# Substitutions in a minibinder against a Crp/Fnr family regulator

The binder covers a helical surface of a Crp/Fnr family transcriptional regulator from Pseudomonadota, where leucine, valine and methionine side chains lie among small hydroxyl groups and a few basic residues. All structures and changes in binding described here are calculated by a model, and none is measured.

Target sequence: MLLPTQNLSDEKRKLLKLYSALSEQDKLSLLAFAEFLLQRSVPDAEENKPTQLPEPKPIPRPEGESVVGAIKRLSESYHMLERSALLTETSSLMTAHVMHGRSAAEVIDELEALFKRHYEELVSTLREQ

Starting minibinder, 80 residues: NEEEVSEEEAERNLDKWEEIMEKLFKQFGVKNPEEAARKARKEAEDFARKLSPEEFEKKAIEFLKMFIKAMAGEDFFFSN

Modelled complex:
């Protein structure tokens, strides 16, 4: 269970399915418990974690992609990026699309630049170690 | 008169939007969710003043559904 990058999407799907079936109170409890477990300092990242930086997964951009689809694709491609760090900027781009009428293609171009920029910043930080 | 009522309606819409966005940012672990929510409010200001409260609410719900689908998957819905 330590760092199973290969079945991450399957386990994430399973977790979300279970979460969806819970009552609202139990959803809140599950989220709180998950945050607690993260804070218990699981040492898998230090013991056997590779010291090399993961490369972005190459996933082709489909024609006519939706903004939701692009965020999912980019999150999968750039799985090493922490989602909370990009969330404010991602939400700004979604606002531009949904509320201000900017096209999906234009917003997706900016989403790709956003994820790439954060990846390049991460790489730069890790090279300085 | 009606412009002042419209401005009060826009402010109520923005207050609800900011509250919702703050809860979402907290839920997803944003470091300063209050500041992020204020930015989200500012980004919605022109939009909120152009729409009736009912139309703004429809768009806000559409945004929240898309946000949850994008961040957590299609079968997942946040409730606060």
């Amino acid at each position: 269970m330590l760092l199973p990058t290969q079945n991450l999407s399957d386990e994430k799907r399973k977790l979300l399915k279970l979460y969806s079936a819970l009552s609202e109170q139990d959803k809140l409890s599950l989220l709180a418990f998950a945050e607690f477990l993260l804070q218990r300092s699981v040492p898998d990242a230090e013991e056997n974690k590779p010291t090399q930086l993961p490369e972005p997964k190459p996933i082709p951009r489909p024609e006519g992609e939706s903004v939701v689809g692009a965020i999912k694709r980019l999150s999968e491609s750039y799985h090493m990026l922490e989602r909370s760090a990009l969330l404010t900027e991602t939400s700004s781009l979604m606002t531009a699309h949904v509320m201000h009428g900017r096209s999906a293609a234009e917003v997706i171009d900016e989403l790709e630049a956003l994820f790439k920029r954060h990846y390049e910043e991460l790489v730069s930080t890790l090279r300085e170690q | 008169n009606e412009e002042e009522v419209s401005e009060e309606e826009a402010e109520r819409n923005l207050d609800k939007w900011e509250e919702i966005m703050e809860k979402l940012f907290k839920q997803f672990g944003v470091k300063n969710p209050e500041e992020a929510a204020r930015k989200a409010r500012k980004e919605a200001e022109d939009f909120a003043r152009k729409l009736s409260p009912e139309e703004f609410e429809k768009k806000a719900i559409e945004f929240l559904k898309m946000f949850i689908k994008a961040m957590a998957g299609e079968d997942f819905f946040f409730s606060n």

Each design modifies the baseline, the best sequence up to that point. Substitutions always refer to the binder.

## Lys69Leu and Met71Asp

In the binder's third helix, Lys69 rests against target Val68, and Met71 against target Leu87 and Thr90. The design is a poorer predicted binder. Leu69 only grazes the target, while Asp71 forms a salt bridge with target Arg83. That gain may not repay the lost nonpolar contacts or the broken bridge between binder Glu74 and target Lys72.

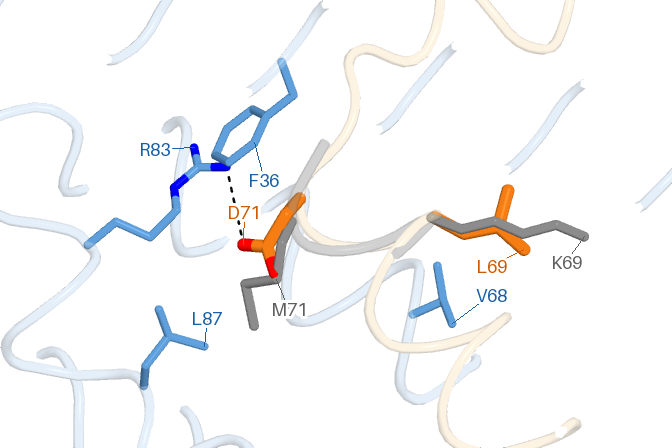
Met71Asp and Lys69Leu with target Val68, Arg83 and Leu87; close-ups show old side chains in gray, new ones in orange and target residues in blue. Dashes in these pictures mark polar contacts in a single prediction; the text follows the consensus of the predictions, so the two can differ.

## Lys69Pro and Met71Ile

The same neighbors of target Val68, Leu87 and Thr90 change again. By the model, binding is about as likely as before. Pro69 has no lasting contact, Ile71 keeps Leu87, and the binder shifts. New contacts from binder Met66 and Phe67 may offset the losses.

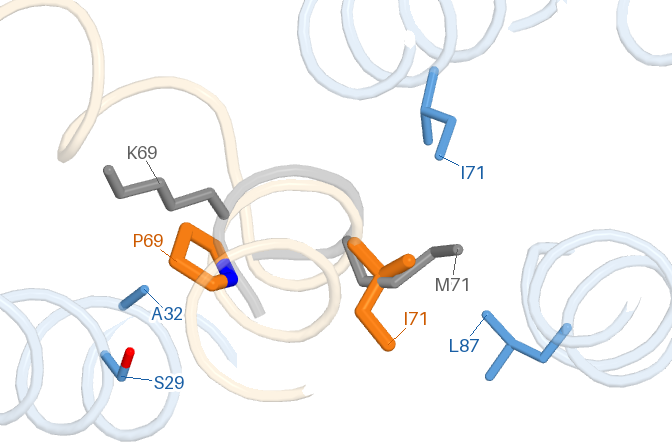
Met71Ile and Lys69Pro with target Ser29, Ala32, Ile71 and Leu87.

## Phe25Gln, Gln27Tyr, Met71Trp and Phe76Tyr

Phe25, in the first helix, covers target Leu87, Thr88 and Ser91, and Met71 meets Leu87 and Thr90. Gln27 and loop residue Phe76 have no steady partners. The result is an equally good predicted binder, near enough. In a shifted pose, Gln25 hydrogen-bonds to target Thr88, Tyr27 reaches Phe36, and Trp71 spreads over Ile71, Arg83, Leu87 and Thr90. The added aromatic contacts may balance the ring lost at position 25.

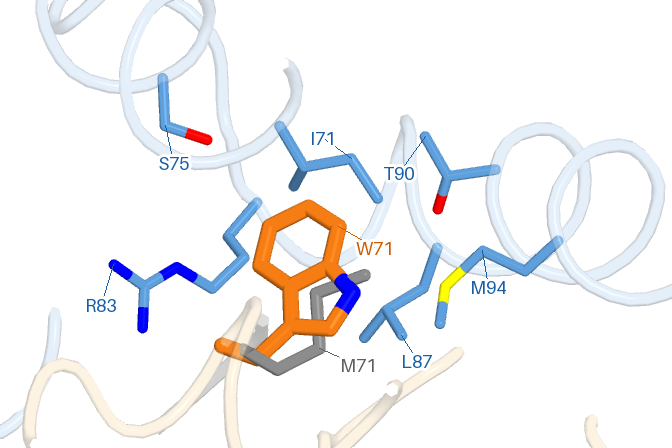
Met71Trp with target Ile71, Arg83, Leu87 and Thr90.

## Phe63Leu and Lys69His

Phe63, in the third helix, lies across target Ser91, Met94 and Thr95, while Lys69 meets Val68. The model rates this design less likely to bind. The binder moves, with Leu63 trading target Ser91 for Val98 and His69 hydrogen-bonding to Ser29. The smaller leucine may fill the site less well, though the bridge to target Lys72 also disappears.

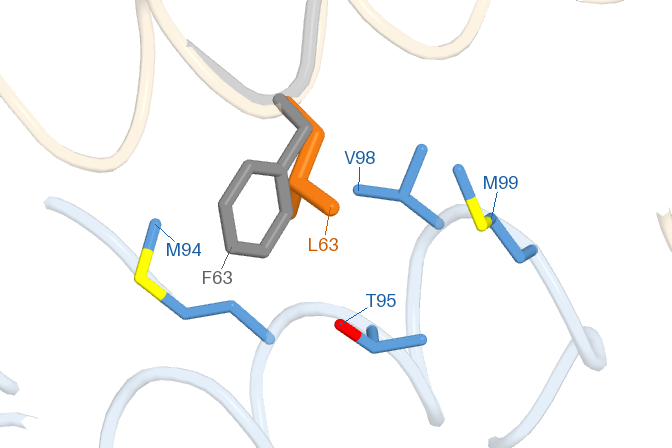
Phe63Leu with target Met94, Thr95, Val98 and Met99.

## Ala72Phe and Ser79His

Neither residue, both in the binder's closing loop, has a steady target contact. Together the substitutions give a poorer predicted binder. Phe72 finds target Gln39 as the pose changes, and His79 stays free. The contacts do not explain the decline.

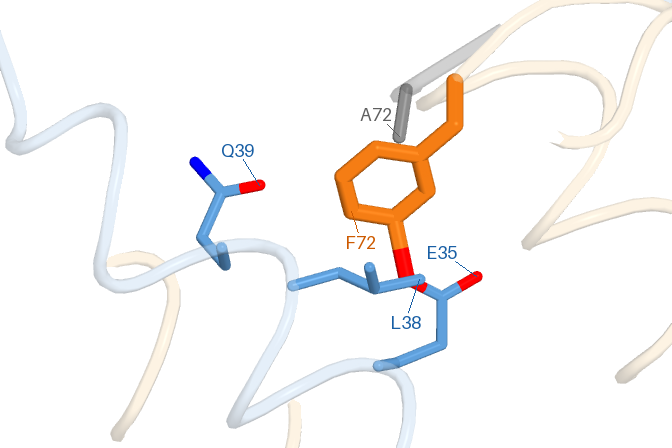
Ala72Phe with target Glu35, Leu38 and Gln39.

## Val30Leu and Phe67Leu

Loop residue Val30 and third-helix Phe67 both touch target Leu87, and Phe67 also meets Met94. This design is far less likely to bind, by the model, which cannot place it reliably. Both replacements are hydrophobic, so shape probably matters around Leu87, although either could be responsible.

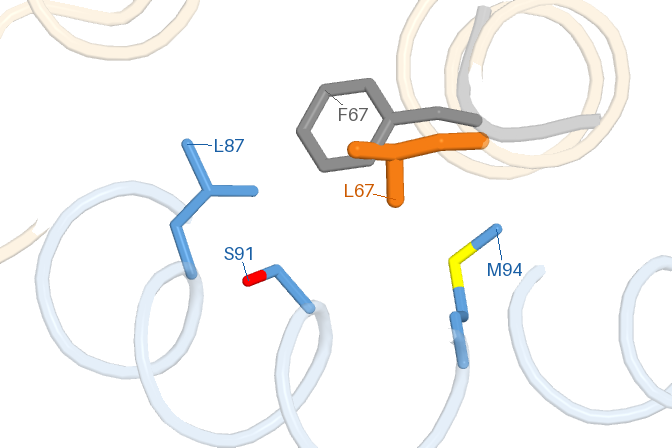
Phe67Leu, overlaid on the baseline pose, with target Leu87, Ser91 and Met94.

## Gly29Gln and Val30Phe

In the loop after the first helix, Gly29 brushes target Ser84 and Val30 contacts Leu87. A poorer predicted binder results. Gln29 skims target Arg40 and Phe30 reaches Leu87 and Thr88, but the binder shifts and its Phe25 leaves Thr88. The loop may accommodate larger side chains poorly.

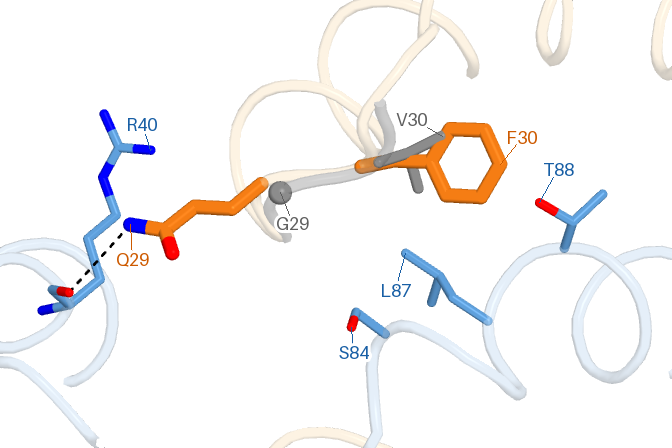
Val30Phe and Gly29Gln with target Arg40, Ser84, Leu87 and Thr88.

## Phe25Lys and Glu43Phe

Phe25 covers target Leu87, Thr88 and Ser91. Glu43, in the second helix, hydrogen-bonds to target Ser92 and has a backbone hydrogen bond with His100. The design is a much poorer predicted binder, with no trustworthy pose. Placing a charge beside Leu87 and removing the hydroxyl partner of Ser92 are both plausible causes.

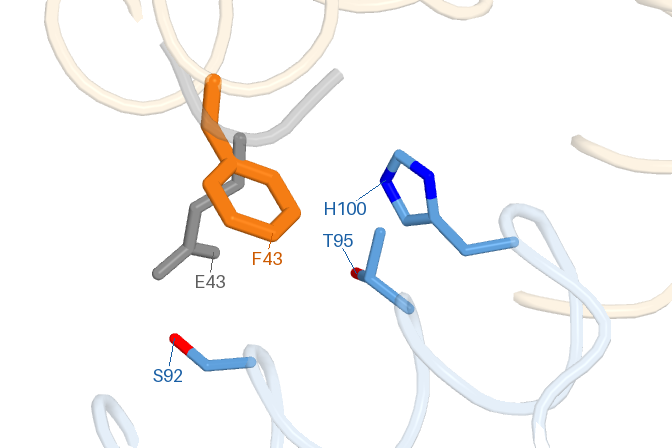
Glu43Phe with target Ser92, Thr95 and His100.

## Phe47Leu and Lys59Glu

Second-helix Phe47 leans on target Met99, and third-helix Lys59 lightly touches Val98. By the model, binding becomes far less likely, and the binder's placement is uncertain. Methionine sits well against aromatic rings, so losing Phe47 may be costly, but the charge reversal could also contribute.

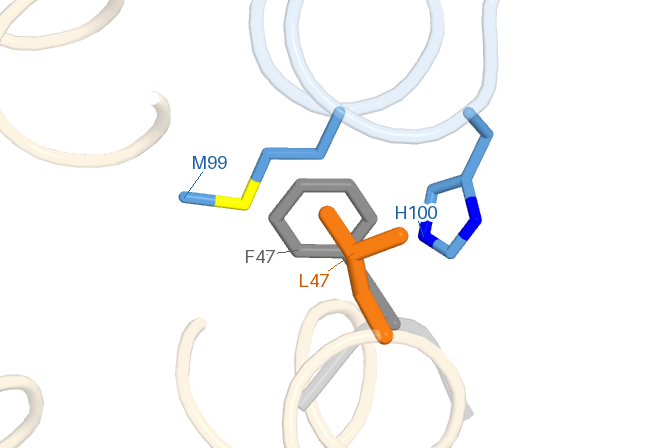
Phe47Leu, overlaid on the baseline pose, with target Met99 and His100.

## Trp17Lys and Met71Phe

Trp17, in the first helix, contacts target Met99, while Met71 meets Leu87 and Thr90. This pair makes a far poorer predicted binder, and no dependable complex emerges. Since a bulky tryptophan is tolerated at position 71 in an earlier design, suspicion leans toward replacing the ring beside Met99 with a charge.

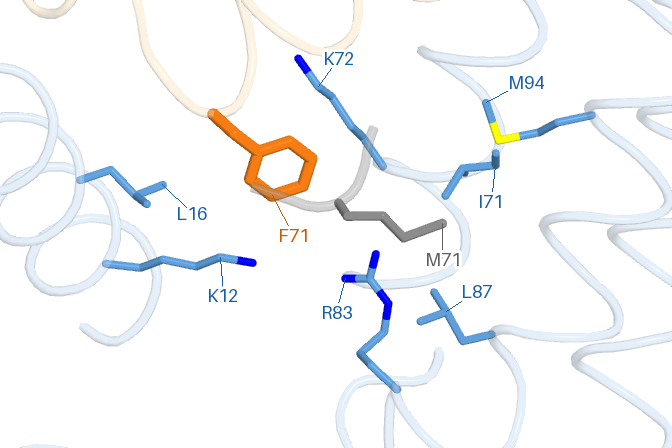
Met71Phe, overlaid on the baseline pose, with target Ile71, Arg83, Leu87 and Met94.

## Leu51Met and Glu62Lys

Leu51, in the loop after the second helix, has no steady partner, and third-helix Glu62 touches target Val98. The design is more likely to bind, by the model, and becomes the baseline. Met51 reaches target Met99, as does binder Lys59, while Lys62 keeps Val98. Fuller enclosure of Met99 may outweigh Glu43 losing its bond to target His100.

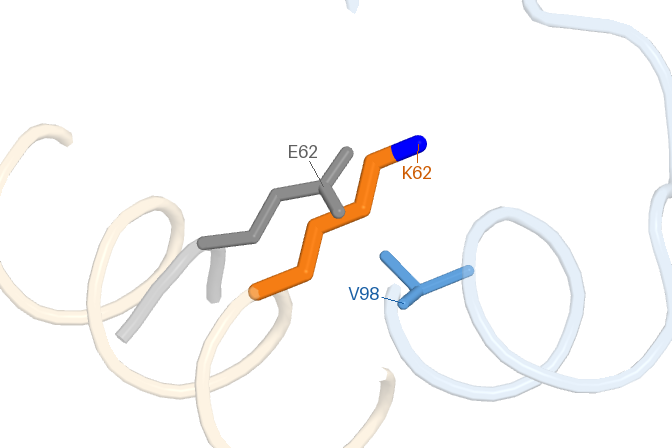
Glu62Lys with target Val98.

## Met21His and Met71His

First-helix Met21 grazes target Ser91, and Met71 now lies against target Ile71, Leu87 and Thr90. The outcome is a better predicted binder, and both substitutions carry forward. His21 hydrogen-bonds to Ser91, and His71 to Thr90 while retaining Ile71 and Leu87. Histidine probably suits these mixed sites because its ring can both cover nonpolar atoms and pair with a hydroxyl.

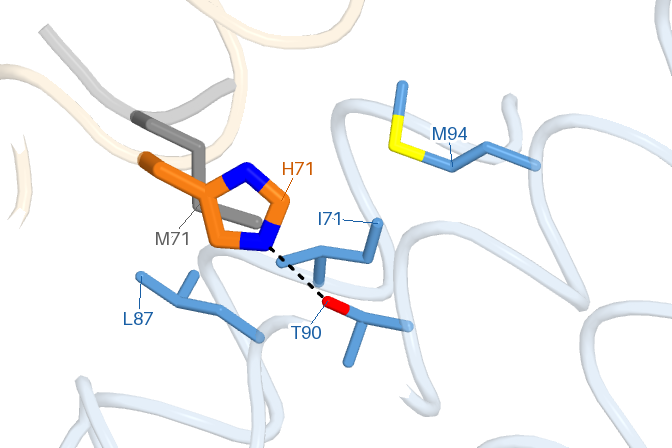
Met71His with target Ile71, Leu87, Thr90 and Met94.

## Glu22Leu, Ala44Gly, Leu64Glu and Lys69Glu

Of these helical residues, only Lys69 has a steady partner, target Val68. The model finds the design more likely to bind, so all four substitutions enter the baseline. Glu69 keeps Val68 and adds a salt bridge to target Lys72, while the other three remain off the interface and binder Lys62 leaves Val98. Turning like charges into an opposite pair is the likeliest benefit, though no design isolates it.

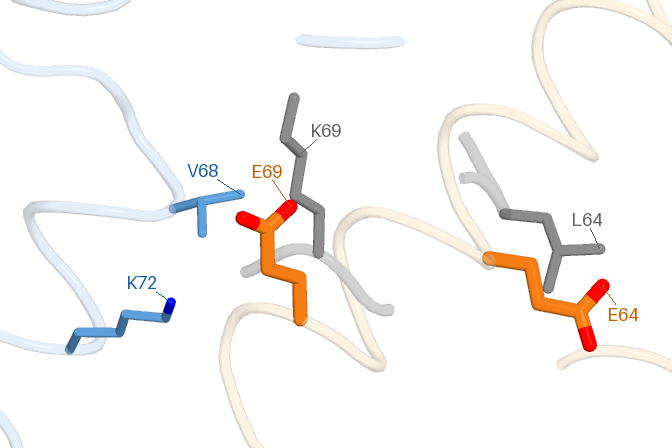
Lys69Glu and Leu64Glu with target Val68 and Lys72.

## Asp46Gly and Met51Ile

Second-helix Asp46 skims target His100, and Met51 rests on Met99. The design is neither a clearly better nor a poorer predicted binder, and the baseline stays. Gly46 remains peripheral. The shorter Ile51 hardly reaches Met99, but binder Phe56 gains that contact, perhaps compensating.

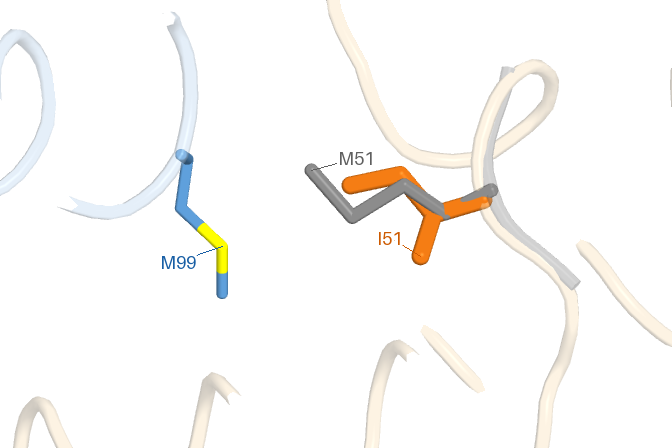
Met51Ile with target Met99.

## Ala60Val and Glu74Gly

Third-helix Ala60 brushes target Met99, and loop residue Glu74 now lies against Arg83. The modelled likelihood of binding is essentially unchanged, so neither substitution is kept. Val60 and Gly74 touch those partners only lightly, suggesting that the Arg83 contact contributes little here.

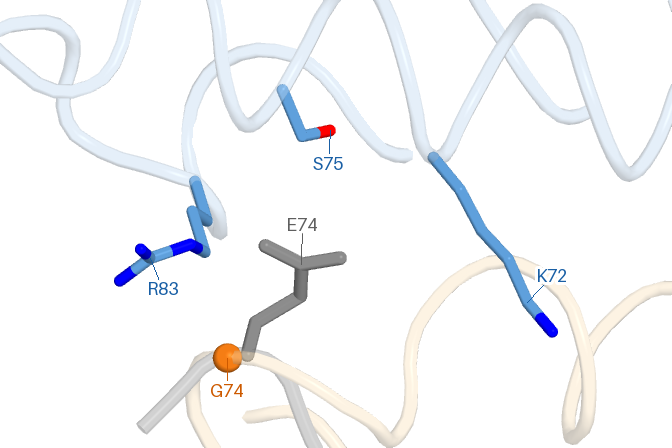
Glu74Gly with target Lys72, Ser75 and Arg83.

## Phe63Ile and His71Tyr

Phe63 covers target Met94 and Thr95, while His71 meets target Ile71 and Leu87 and hydrogen-bonds to Thr90. This design is a much poorer predicted binder. Tyr71 keeps those contacts and adds Arg83, but Ile63 moves to Val98 and Met99, and binder Ala70 leaves target Val68. As with Phe63Leu, losing the ring is a likely cause, though tyrosine's bulk may share the blame.

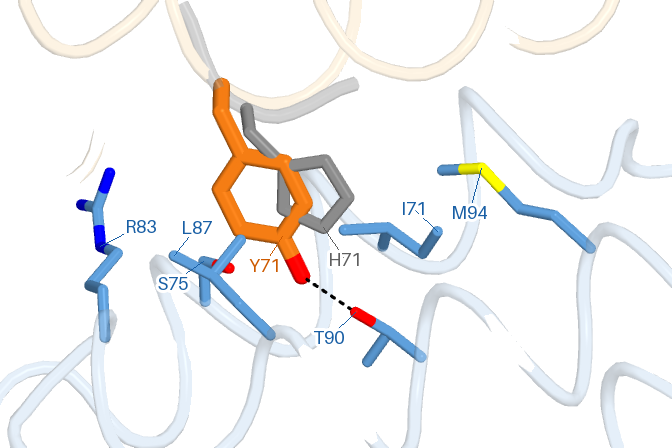
His71Tyr with target Ile71, Arg83, Leu87 and Thr90.

## What the target wants

The best design carries Met21His, Glu22Leu, Ala44Gly, Leu51Met, Glu62Lys, Leu64Glu, Lys69Glu and Met71His. It is a far better predicted binder than the start, with a confidently modelled interface.

Final sequence: NEEEVSEEEAERNLDKWEEIHLKLFKQFGVKNPEEAARKARKEGEDFARKMSPEEFEKKAIKFEKMFIEAHAGEDFFFSN

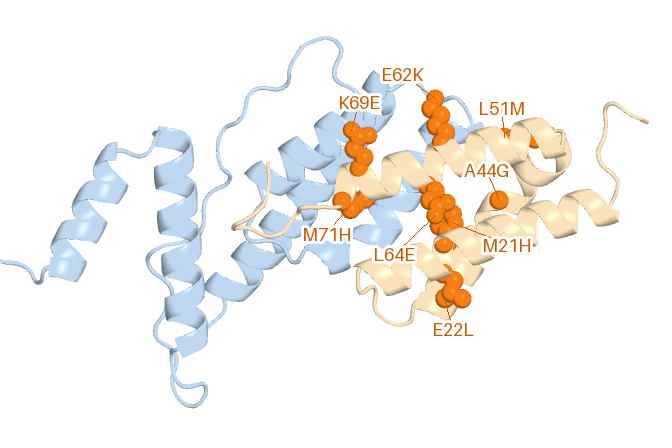
The final complex, with the target in pale blue, the binder in pale orange and side chains that differ from the start as orange spheres.

The predictions favor aromatic cover along the target's nonpolar stretch: binder Trp17 and Phe47 over Thr95 and Met99, Phe63 over Met94 and Thr95, and Phe67 over Leu87 and Met94. Binder Phe25, Phe28 and the compact Val30 cover the region around target Leu87, while Met66 and Ala70 meet target Val68. Met51 adds cover at Met99, though isoleucine appears tolerable.

They also favor matched polar partners: binder His21 for target Ser91, Glu43 for Ser92, His71 for Thr90 and Glu69 for Lys72.

Substitutions to avoid, by the model, include smaller aliphatic residues at binder positions 47, 63 and 67, lysine at 17 or 25, and added bulk at 30 or 72. Because every design changes several residues together, these preferences remain inferences.